# Minibinder design against a Sphingomonas DUF2867 protein

The target is a DUF2867 domain-containing protein from Sphingomonas.

Target sequence: MSVTRRDPPHSSRIADWYDGADLLDCYAAPLPPGHDGDILTIARAILDRPSWWFRALLGIRDGFARSAGLQTTGDIRNAVRADARVAFFPIRAQSADEIILGEDDRHLDFRLSLLVDRSAHRTGTVFATTVVRCRNRLGHAYLTAITPFHHLVVRSSLARAEAAGFIAD

Starting binder sequence: MPDFDRVLRSFSPDEYEFYRLSRRAARRLGRRARRDDDPELAEAAIAFFQDAIYLMDDDPERALAILRRAARD

The predicted pose of the binder on its target:
């Protein structure tokens, strides 16, 4: 697995969010040799993968609510069933080399930057940068709880996309 | 991370209880998700906490009751 934690790129369109962020991280993975897919293809490879995206939207979310009464995830047994907010990430901006995804809500605002750097004459590098800004005290509490899971999800999504060659089927 | 001690001191009782229970539940789930390298459990945990924070807006007593059960095991 070639996924590494990196400093957030200052060339990103969301770089003005970095100062004062409540969460800021970046993970990078190499593109395979000869990869010439556009930024939207790369974004779909990371975000539309059936292993995490479809399970979250179509199966795991509903299964998670049912599993909250089962022993395999005991701490989540009594999960809330209100699920109106699992959706595709809205695109906020796009260029040839970067796509910005994000959502603002009453507890926190988040941005995900997917940036490709091909300037080094070798295989390109994909940078996934996450920035969160909390709006209120509950947002801070929520962010504290989910941050370790966020790191695992981002690393796993990049690793799966890398293993598949950053292609969108 | 901002000065979280200042944020924590400003919590109402319900906000503090949400934080306390969410932290406990997250530690239990986090140990399992890291140990097993289980991104599906991590995704499920994020979805669970997202549902819980939205329920805090509408029905804090129910949200906290659900979190208490998640924090026990």
């Amino acid at each position: 697995m070639s996924v590494t934690r990196r400093d957030p790129p200052h060339s990103s369109r969301i770089a003005d969010w970095y100062d004062g962020a409540d969460l800021l991280d970046c993970y990078a993975a190499p593109l395979p040799p000869g990869h010439d897919g556009d930024i939207l293809t790369i974004a779909r490879a990371i975000l539309d993968r059936p292993s995490w995206w479809f399970r979250a939207l179509l199966g795991i979310r509903d299964g998670f609510a049912r599993s909250a009464g089962l022993q395999t995830t005991g701490d989540i047994r009594n999960a809330v069933r209100a699920d109106a907010r699992v959706a595709f990430f809205p695109i906020r901006a796009q260029s040839a080399d970067e796509i910005i995804l994000g959502e603002d809500d009453r507890h926190l605002d988040f941005r995900l930057s997917l940036l490709v750097d091909r300037s080094a004459h070798r295989t390109g590098t994909v940078f996934a940068t996450t920035v969160v800004r909390c709006r209120n005290r509950l947002g801070h509490a929520y962010l504290t709880a989910i941050t370790p899971f966020h790191h695992l999800v981002v690393r796993s999504s990049l690793a799966r996309a890398e293993a598949a060659g950053f292609i969108a089927d | 991370m901002p000065d979280f001690d200042r944020v924590l001191r400003s919590f109402s009782p319900d906000e503090y209880e949400f934080y306390r229970l969410s932290r406990r539940a997250a530690r239990r789930l986090g140990r399992r998700a890291r140990r097993d390298d289980d991104p599906e459990l991590a995704e499920a945990a994020i979805a669970f906490f997202q549902d819980a924070i939205y329920l805090m807006d509408d029905d804090p007593e129910r949200a906290l009751a659900i979190l208490r059960r998640a924090a026990r095991d």

All structures and binding effects described here are predicted by computation, and none is measured in an experiment.

## 1. F48Y

Phe48, in the binder's third helix, rests against the target's Phe64. The mutant ranks far worse than the starting design. Tyr48 keeps no lasting contact with the target, although binder Phe49 picks up target Phe149. Tyrosine adds only a hydroxyl, so the likely problem is a lack of room or of a hydrogen-bond partner for that group.

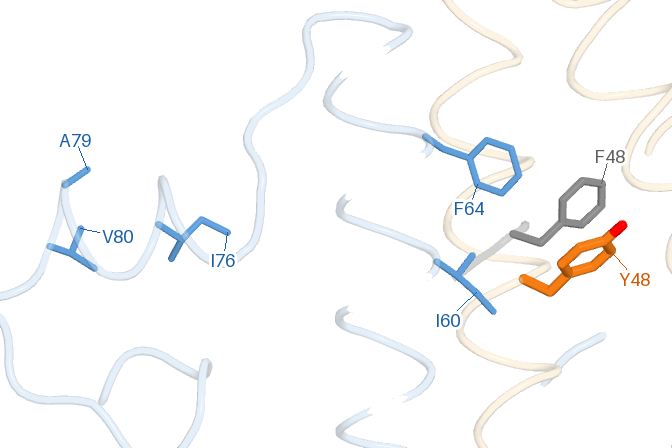
F48Y with target Ile60, Phe64 and Ile76; in the close-ups, the old side chain is gray, the new one orange and the target's residues blue. These views use one predicted model apiece and draw its polar contacts as dashes; the text follows the consensus of the predictions, so the two can differ.

## 2. A26M

Ala26, in the binder's second helix, lies against target Ala145 and Phe149. With methionine here, the design ranks far worse, and the starting design stays. The mutant cannot be placed reliably on the target, so its contacts are unknown. A long side chain may not fit where a methyl group sat.

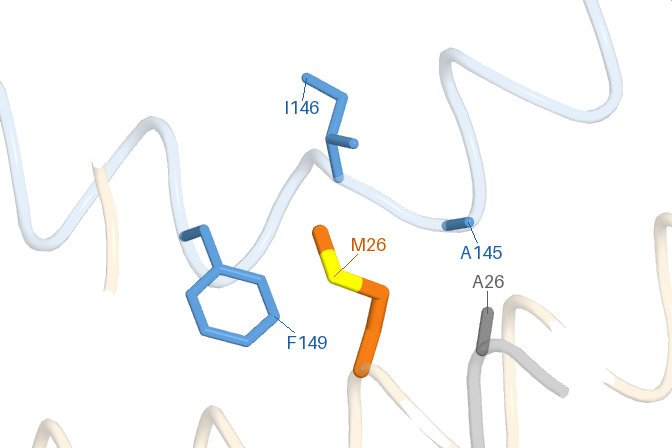
A26M with target Ala145, Ile146 and Phe149.

## 3. R28H

Arg28, also in the binder's second helix, has no persistent contact with the target. The replacement leaves the ranking about the same and is not kept. His28 makes no lasting contact either, while binder Val7 gains one with target Arg137. The interface does not appear to depend on this arginine's charge or length.

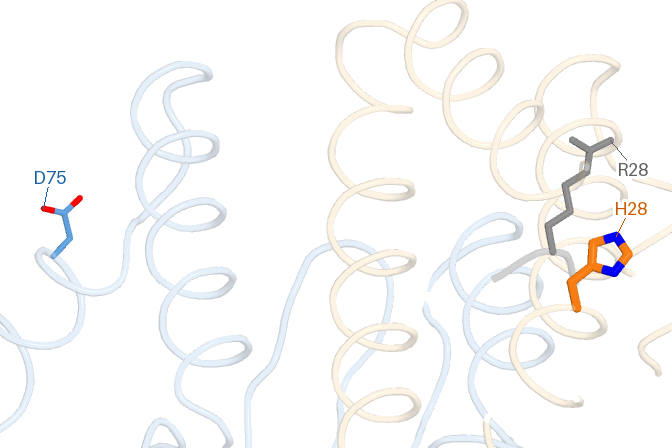
R28H with target Asp75.

## 4. A70L

Ala70, in the binder's fourth helix, does not engage the target consistently. This mutant ranks worse and is dropped. The leucine finds no regular partner on the target, and the only new contact is between binder Arg23 and target Thr144. These contacts do not explain the decline.

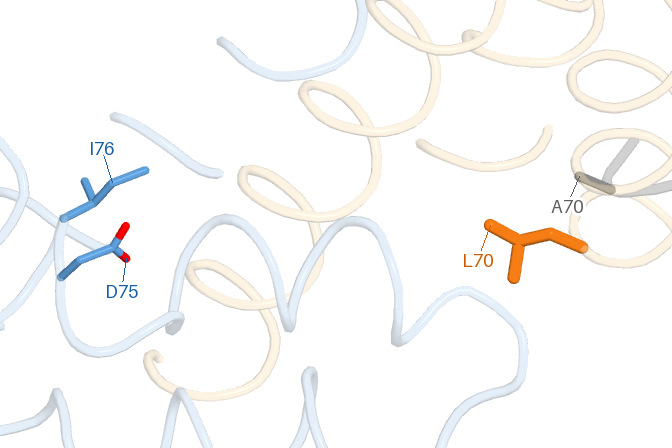
A70L with target Asp75 and Ile76.

## 5. D57Y

Asp57, late in the binder's third helix, reaches a target loop, where it leans on Arg106, forms a salt bridge with it and hydrogen-bonds to His107. The mutant ranks about level with the starting design, which is retained. Tyr57 stays against Arg106 and hydrogen-bonds to target Asn136, and binder Val7 again reaches target Arg137. The new interactions may offset the lost salt bridge and His107 bond.

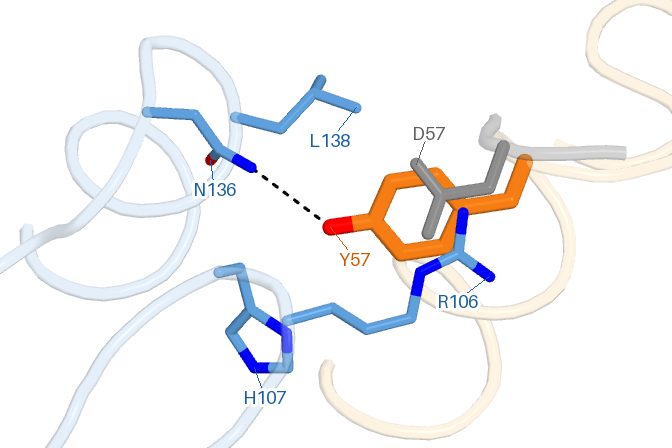
D57Y with target Arg106, His107, Asn136 and Leu138.

## 6. I53L

Ile53, in the binder's third helix, sits among target His107, Leu138 and Tyr142. The mutant ranks better and becomes the best design so far. Leu53 keeps all three partners, while binder Phe18 gains target Tyr142 and binder Val7 gains target Arg137. Leucine branches farther from the backbone than isoleucine, which generally suits a helix and may let the two surfaces settle together more easily.

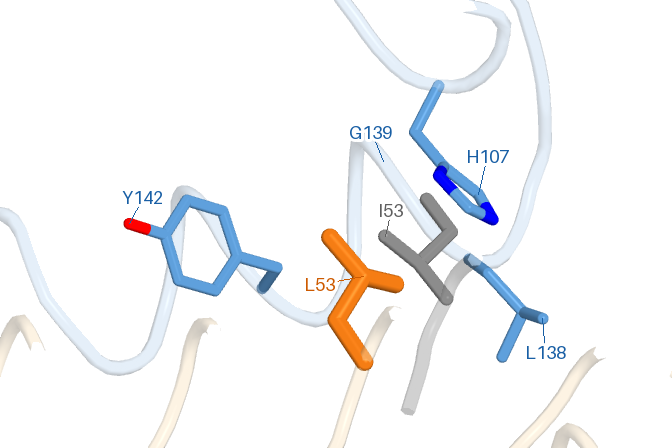
I53L with target His107, Leu138 and Tyr142.

## 7. A26M

The methionine replacement is now made on the design carrying I53L, where binder Ala26 still meets target Ala145 and Phe149. It ranks far worse than the best design so far. This time there is a pose to inspect: Met26 touches target Ala145, Pro148 and Phe149, and binder Phe49 also reaches Phe149. Despite the extra contacts, the added bulk probably disturbs a close fit between the binder and target helices.

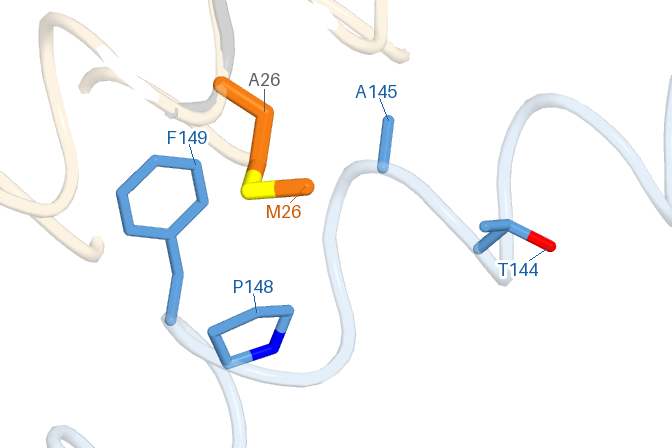
A26M with target Ala145, Pro148 and Phe149, with the old binder laid onto the new pose.

## 8. L53R

Binder Leu53 contacts target His107, Leu138 and Tyr142. Arginine makes little difference to the ranking, so leucine stays. Arg53 forms a salt bridge with target Asp105, hydrogen-bonds to His107 and lies against His107, Leu108 and Tyr142, giving up Leu138. Binder Tyr54 loses target His107, while binder Ala52 gains target Phe64.

The polar gains seem to balance the losses. Like leucine, arginine is unbranched next to the backbone, which may be part of why both suit this position.

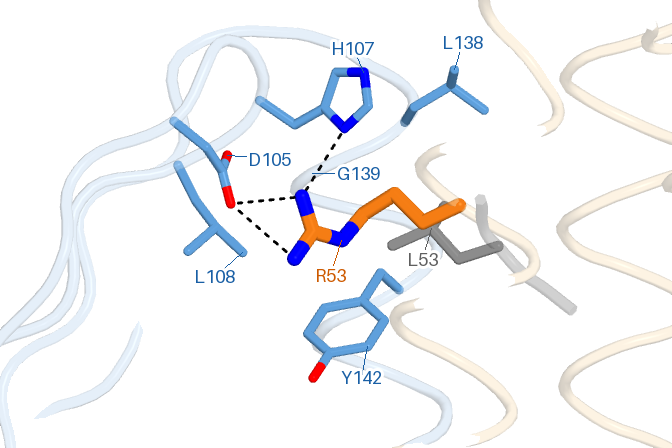
L53R with target Asp105, His107, Leu108, Leu138 and Tyr142.

## 9. F49M

Phe49, midway along the binder's third helix, covers target Tyr142, Ala145 and Ile146. The result is a design that ranks worse and is set aside. Met49 holds on to Tyr142 and Ile146 but no longer reaches Ala145. A slim, flexible side chain probably covers this hydrophobic stretch of helix less fully than a broad ring does.

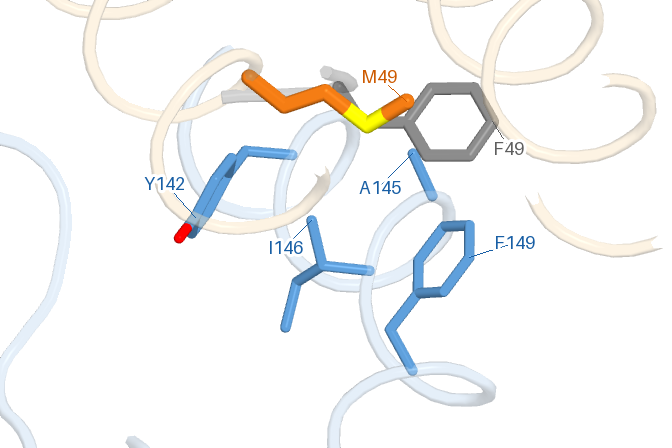
F49M with target Tyr142, Ala145 and Ile146.

## 10. D58F

Asp58, at the end of the binder's third helix, only grazes target Leu70. The ranking is essentially unchanged, and the replacement is not carried forward. Phe58 makes fuller contact with Leu70, but a hydrophobic contact at what seems to be the rim of the interface apparently adds little.

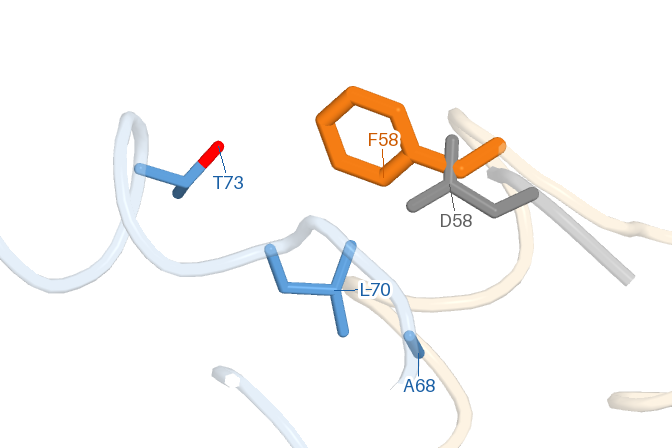
D58F with target Ala68, Leu70 and Thr73.

## 11. F49N

Asparagine replaces binder Phe49, the ring that spans target Tyr142, Ala145 and Ile146. Compared with the best design so far, the mutant ranks far worse. Asn49 still touches Tyr142 and Ile146 but loses Ala145, which binder Arg23 now contacts. Methionine kept the same two partners at a smaller cost, suggesting that a short, polar amide is especially ill suited to this hydrophobic surface.

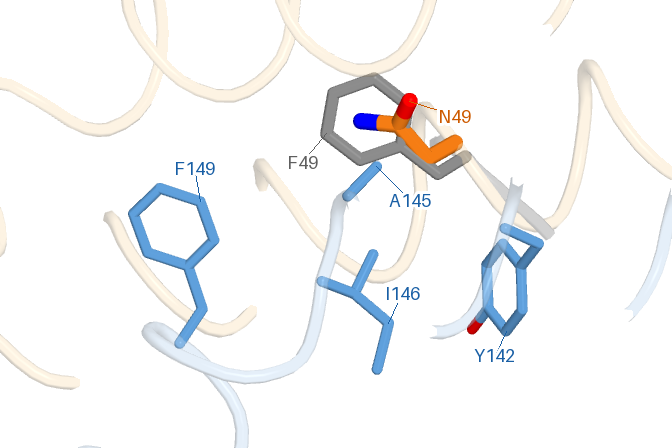
F49N with target Tyr142, Ala145, Ile146 and Phe149.

## 12. I46R

Ile46, one helical turn before Phe49 in the binder, nestles against target Ile146 and Phe149. The arginine mutant ranks far worse and is discarded. Arg46 touches the same two residues but forms no salt bridge. Binder Glu43 loses target Val153, while binder Ala44 gains target Ile60 and binder Phe49 gains target Phe149. The likely cost is an unpaired charge among hydrophobic side chains, perhaps with some crowding.

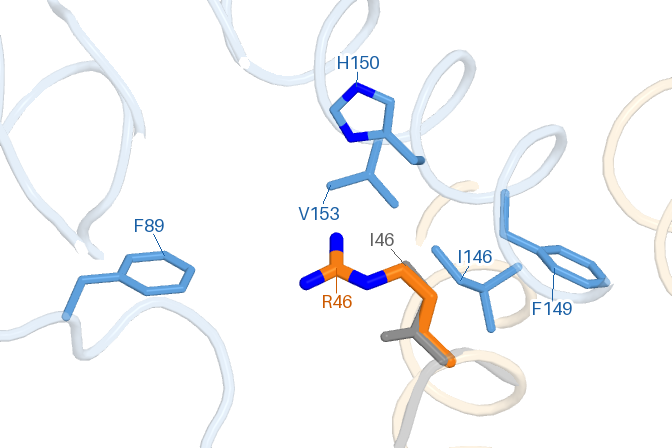
I46R with target Ile146, Phe149, His150 and Val153, with the old binder laid onto the new pose.

## 13. L29H

Leu29, in the binder's second helix, leans on target Phe149. Histidine ranks about the same, and leucine is retained. His29 only brushes Phe149, and the binder shifts on the target. This contact may be dispensable, although the shift makes the replacement's own effect hard to judge.

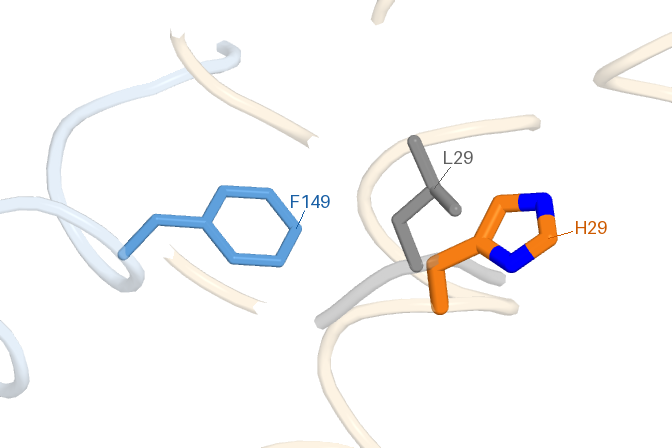
L29H with target Phe149.

## 14. D58S

Serine takes the place of binder Asp58, which lightly touches target Leu70. There is no appreciable change in ranking, so the aspartate stays. Ser58 has no regular contact with the target, which suggests that neither the light touch nor the negative charge contributes much.

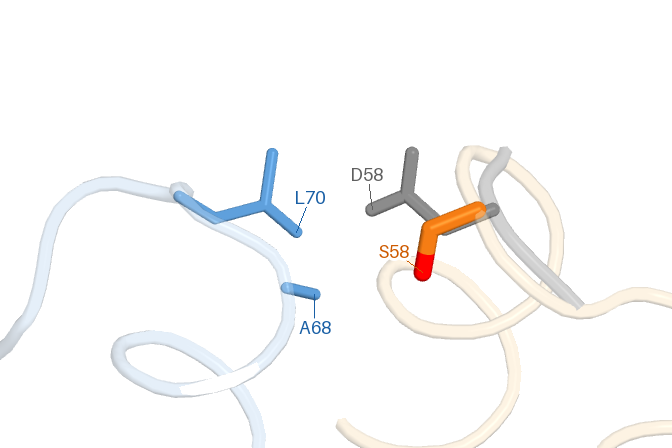
D58S with target Ala68 and Leu70.

## 15. A26S

Binder Ala26, facing target Ala145 and Phe149, is replaced by serine. This mutant ranks better, and the best design so far now carries I53L+A26S. Ser26 gives up Phe149 but stays against Ala145 and hydrogen-bonds to its backbone. Serine is probably small enough for a gap that methionine overfills, and its hydroxyl adds an interaction that alanine cannot make.

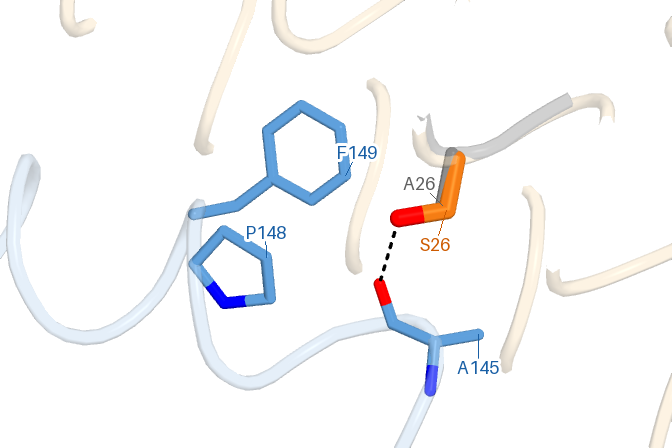
A26S with target Ala145, Pro148 and Phe149, with the old binder laid onto the new pose.

## 16. D58R

In the best design so far, binder Asp58 has no lasting contact with the target. Reversing its charge gives a mutant that ranks about the same and is not adopted. Arg58 finds no partner either. Together with the phenylalanine and serine mutants, this points to a position largely indifferent to size and charge.

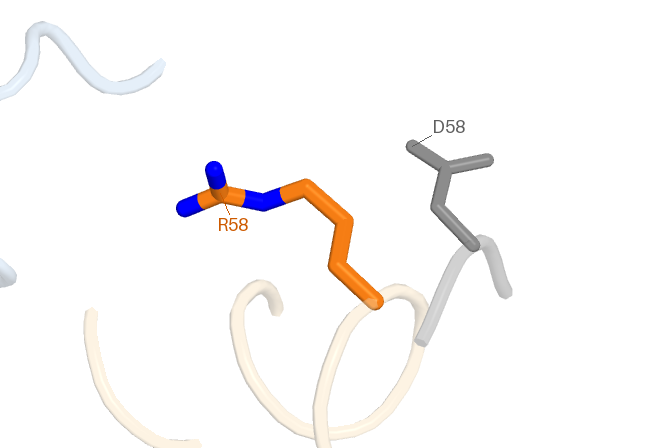
D58R, with no target residue close enough to be drawn.

## 17. S22M

Ser22, one turn before Ser26 in the binder's second helix, makes only glancing contact with target Ala145. With this replacement the design ranks worse, so serine is kept. Met22 lies against target Tyr142 and Ala145, and binder Phe49 gains target Phe149. Since Phe49 already covers Tyr142 and Ala145, the methionine may crowd an occupied space.

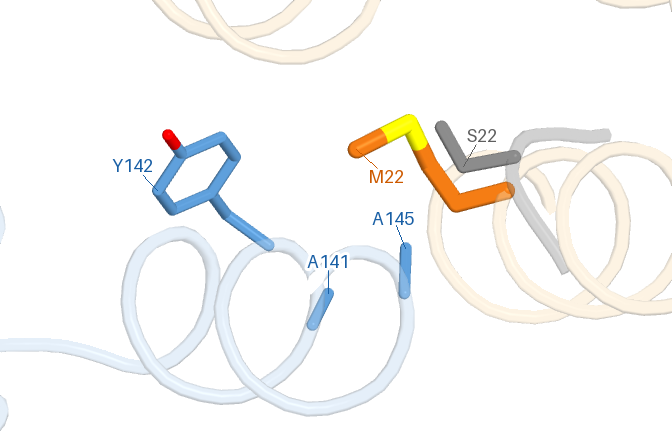
S22M with target Ala141, Tyr142 and Ala145.

## 18. D5E

Asp5, in the binder's first helix, makes no sustained contact with the target. The mutant ranks on a par with the best design so far and is not kept. Glu5 also stays clear of the target, while binder Ile66 loses its contact with target Phe64. A similar ranking is plausible for a replacement that preserves charge away from the interface.

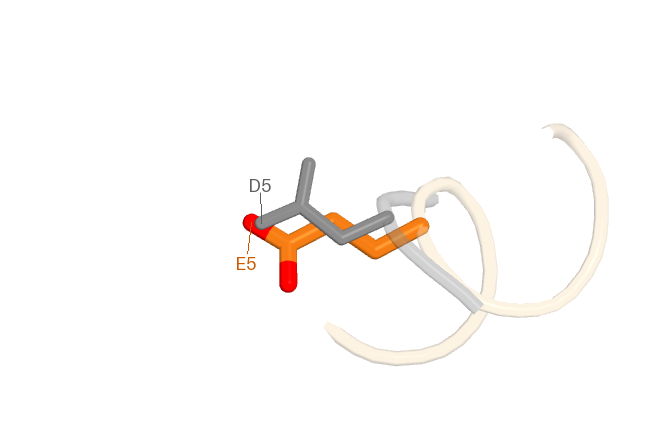
D5E, with no target residue close enough to be drawn.

## The final design

The best design overall carries I53L+A26S. It ranks far better than the starting design, and its interface is predicted with confidence.

Final binder sequence: MPDFDRVLRSFSPDEYEFYRLSRRASRRLGRRARRDDDPELAEAAIAFFQDALYLMDDDPERALAILRRAARD

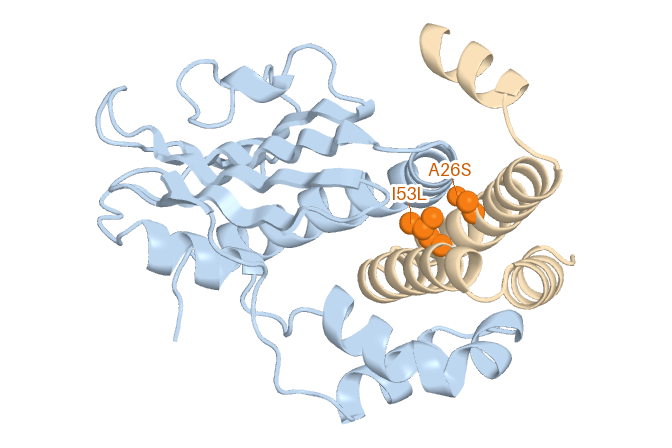
The whole final complex, with the target pale blue, the binder pale orange and the side chains that differ from the start shown as orange spheres.

## What the predictions favor for this target

The predictions favor hydrophobic coverage of the helical face formed by target Leu138, Tyr142, Ala145, Ile146 and Phe149. Binder position 49 does best with phenylalanine, less well with methionine and poorly with asparagine. Position 46 favors isoleucine over arginine. At position 53, beside the target's polar loop, leucine is preferred to isoleucine, and arginine does about as well as leucine. Position 48 favors phenylalanine over tyrosine, although its contact with target Phe64 is not evident in the final model.

Opposite target Ala145, the predictions favor small side chains at binder positions 22 and 26, with Ser26 hydrogen-bonding to the target backbone. Methionine is best avoided at both, even though it can add contacts. Leucine at binder position 70 is also disfavored, for no clear reason.

Around this core, the final model places binder Phe4, Val7, Phe11, Phe18 and Tyr19 along the target helix from Arg137 to Thr144. Binder Glu15, Asp38, Glu40 and Asp57 form salt bridges with target Arg137, Arg77, Arg49 and Arg106, respectively. Of these binder residues only Asp57 is tested, and tyrosine serves about equally well. Binder positions 5, 28, 29 and 58 tolerate the replacements tried, with no predicted gain in binding.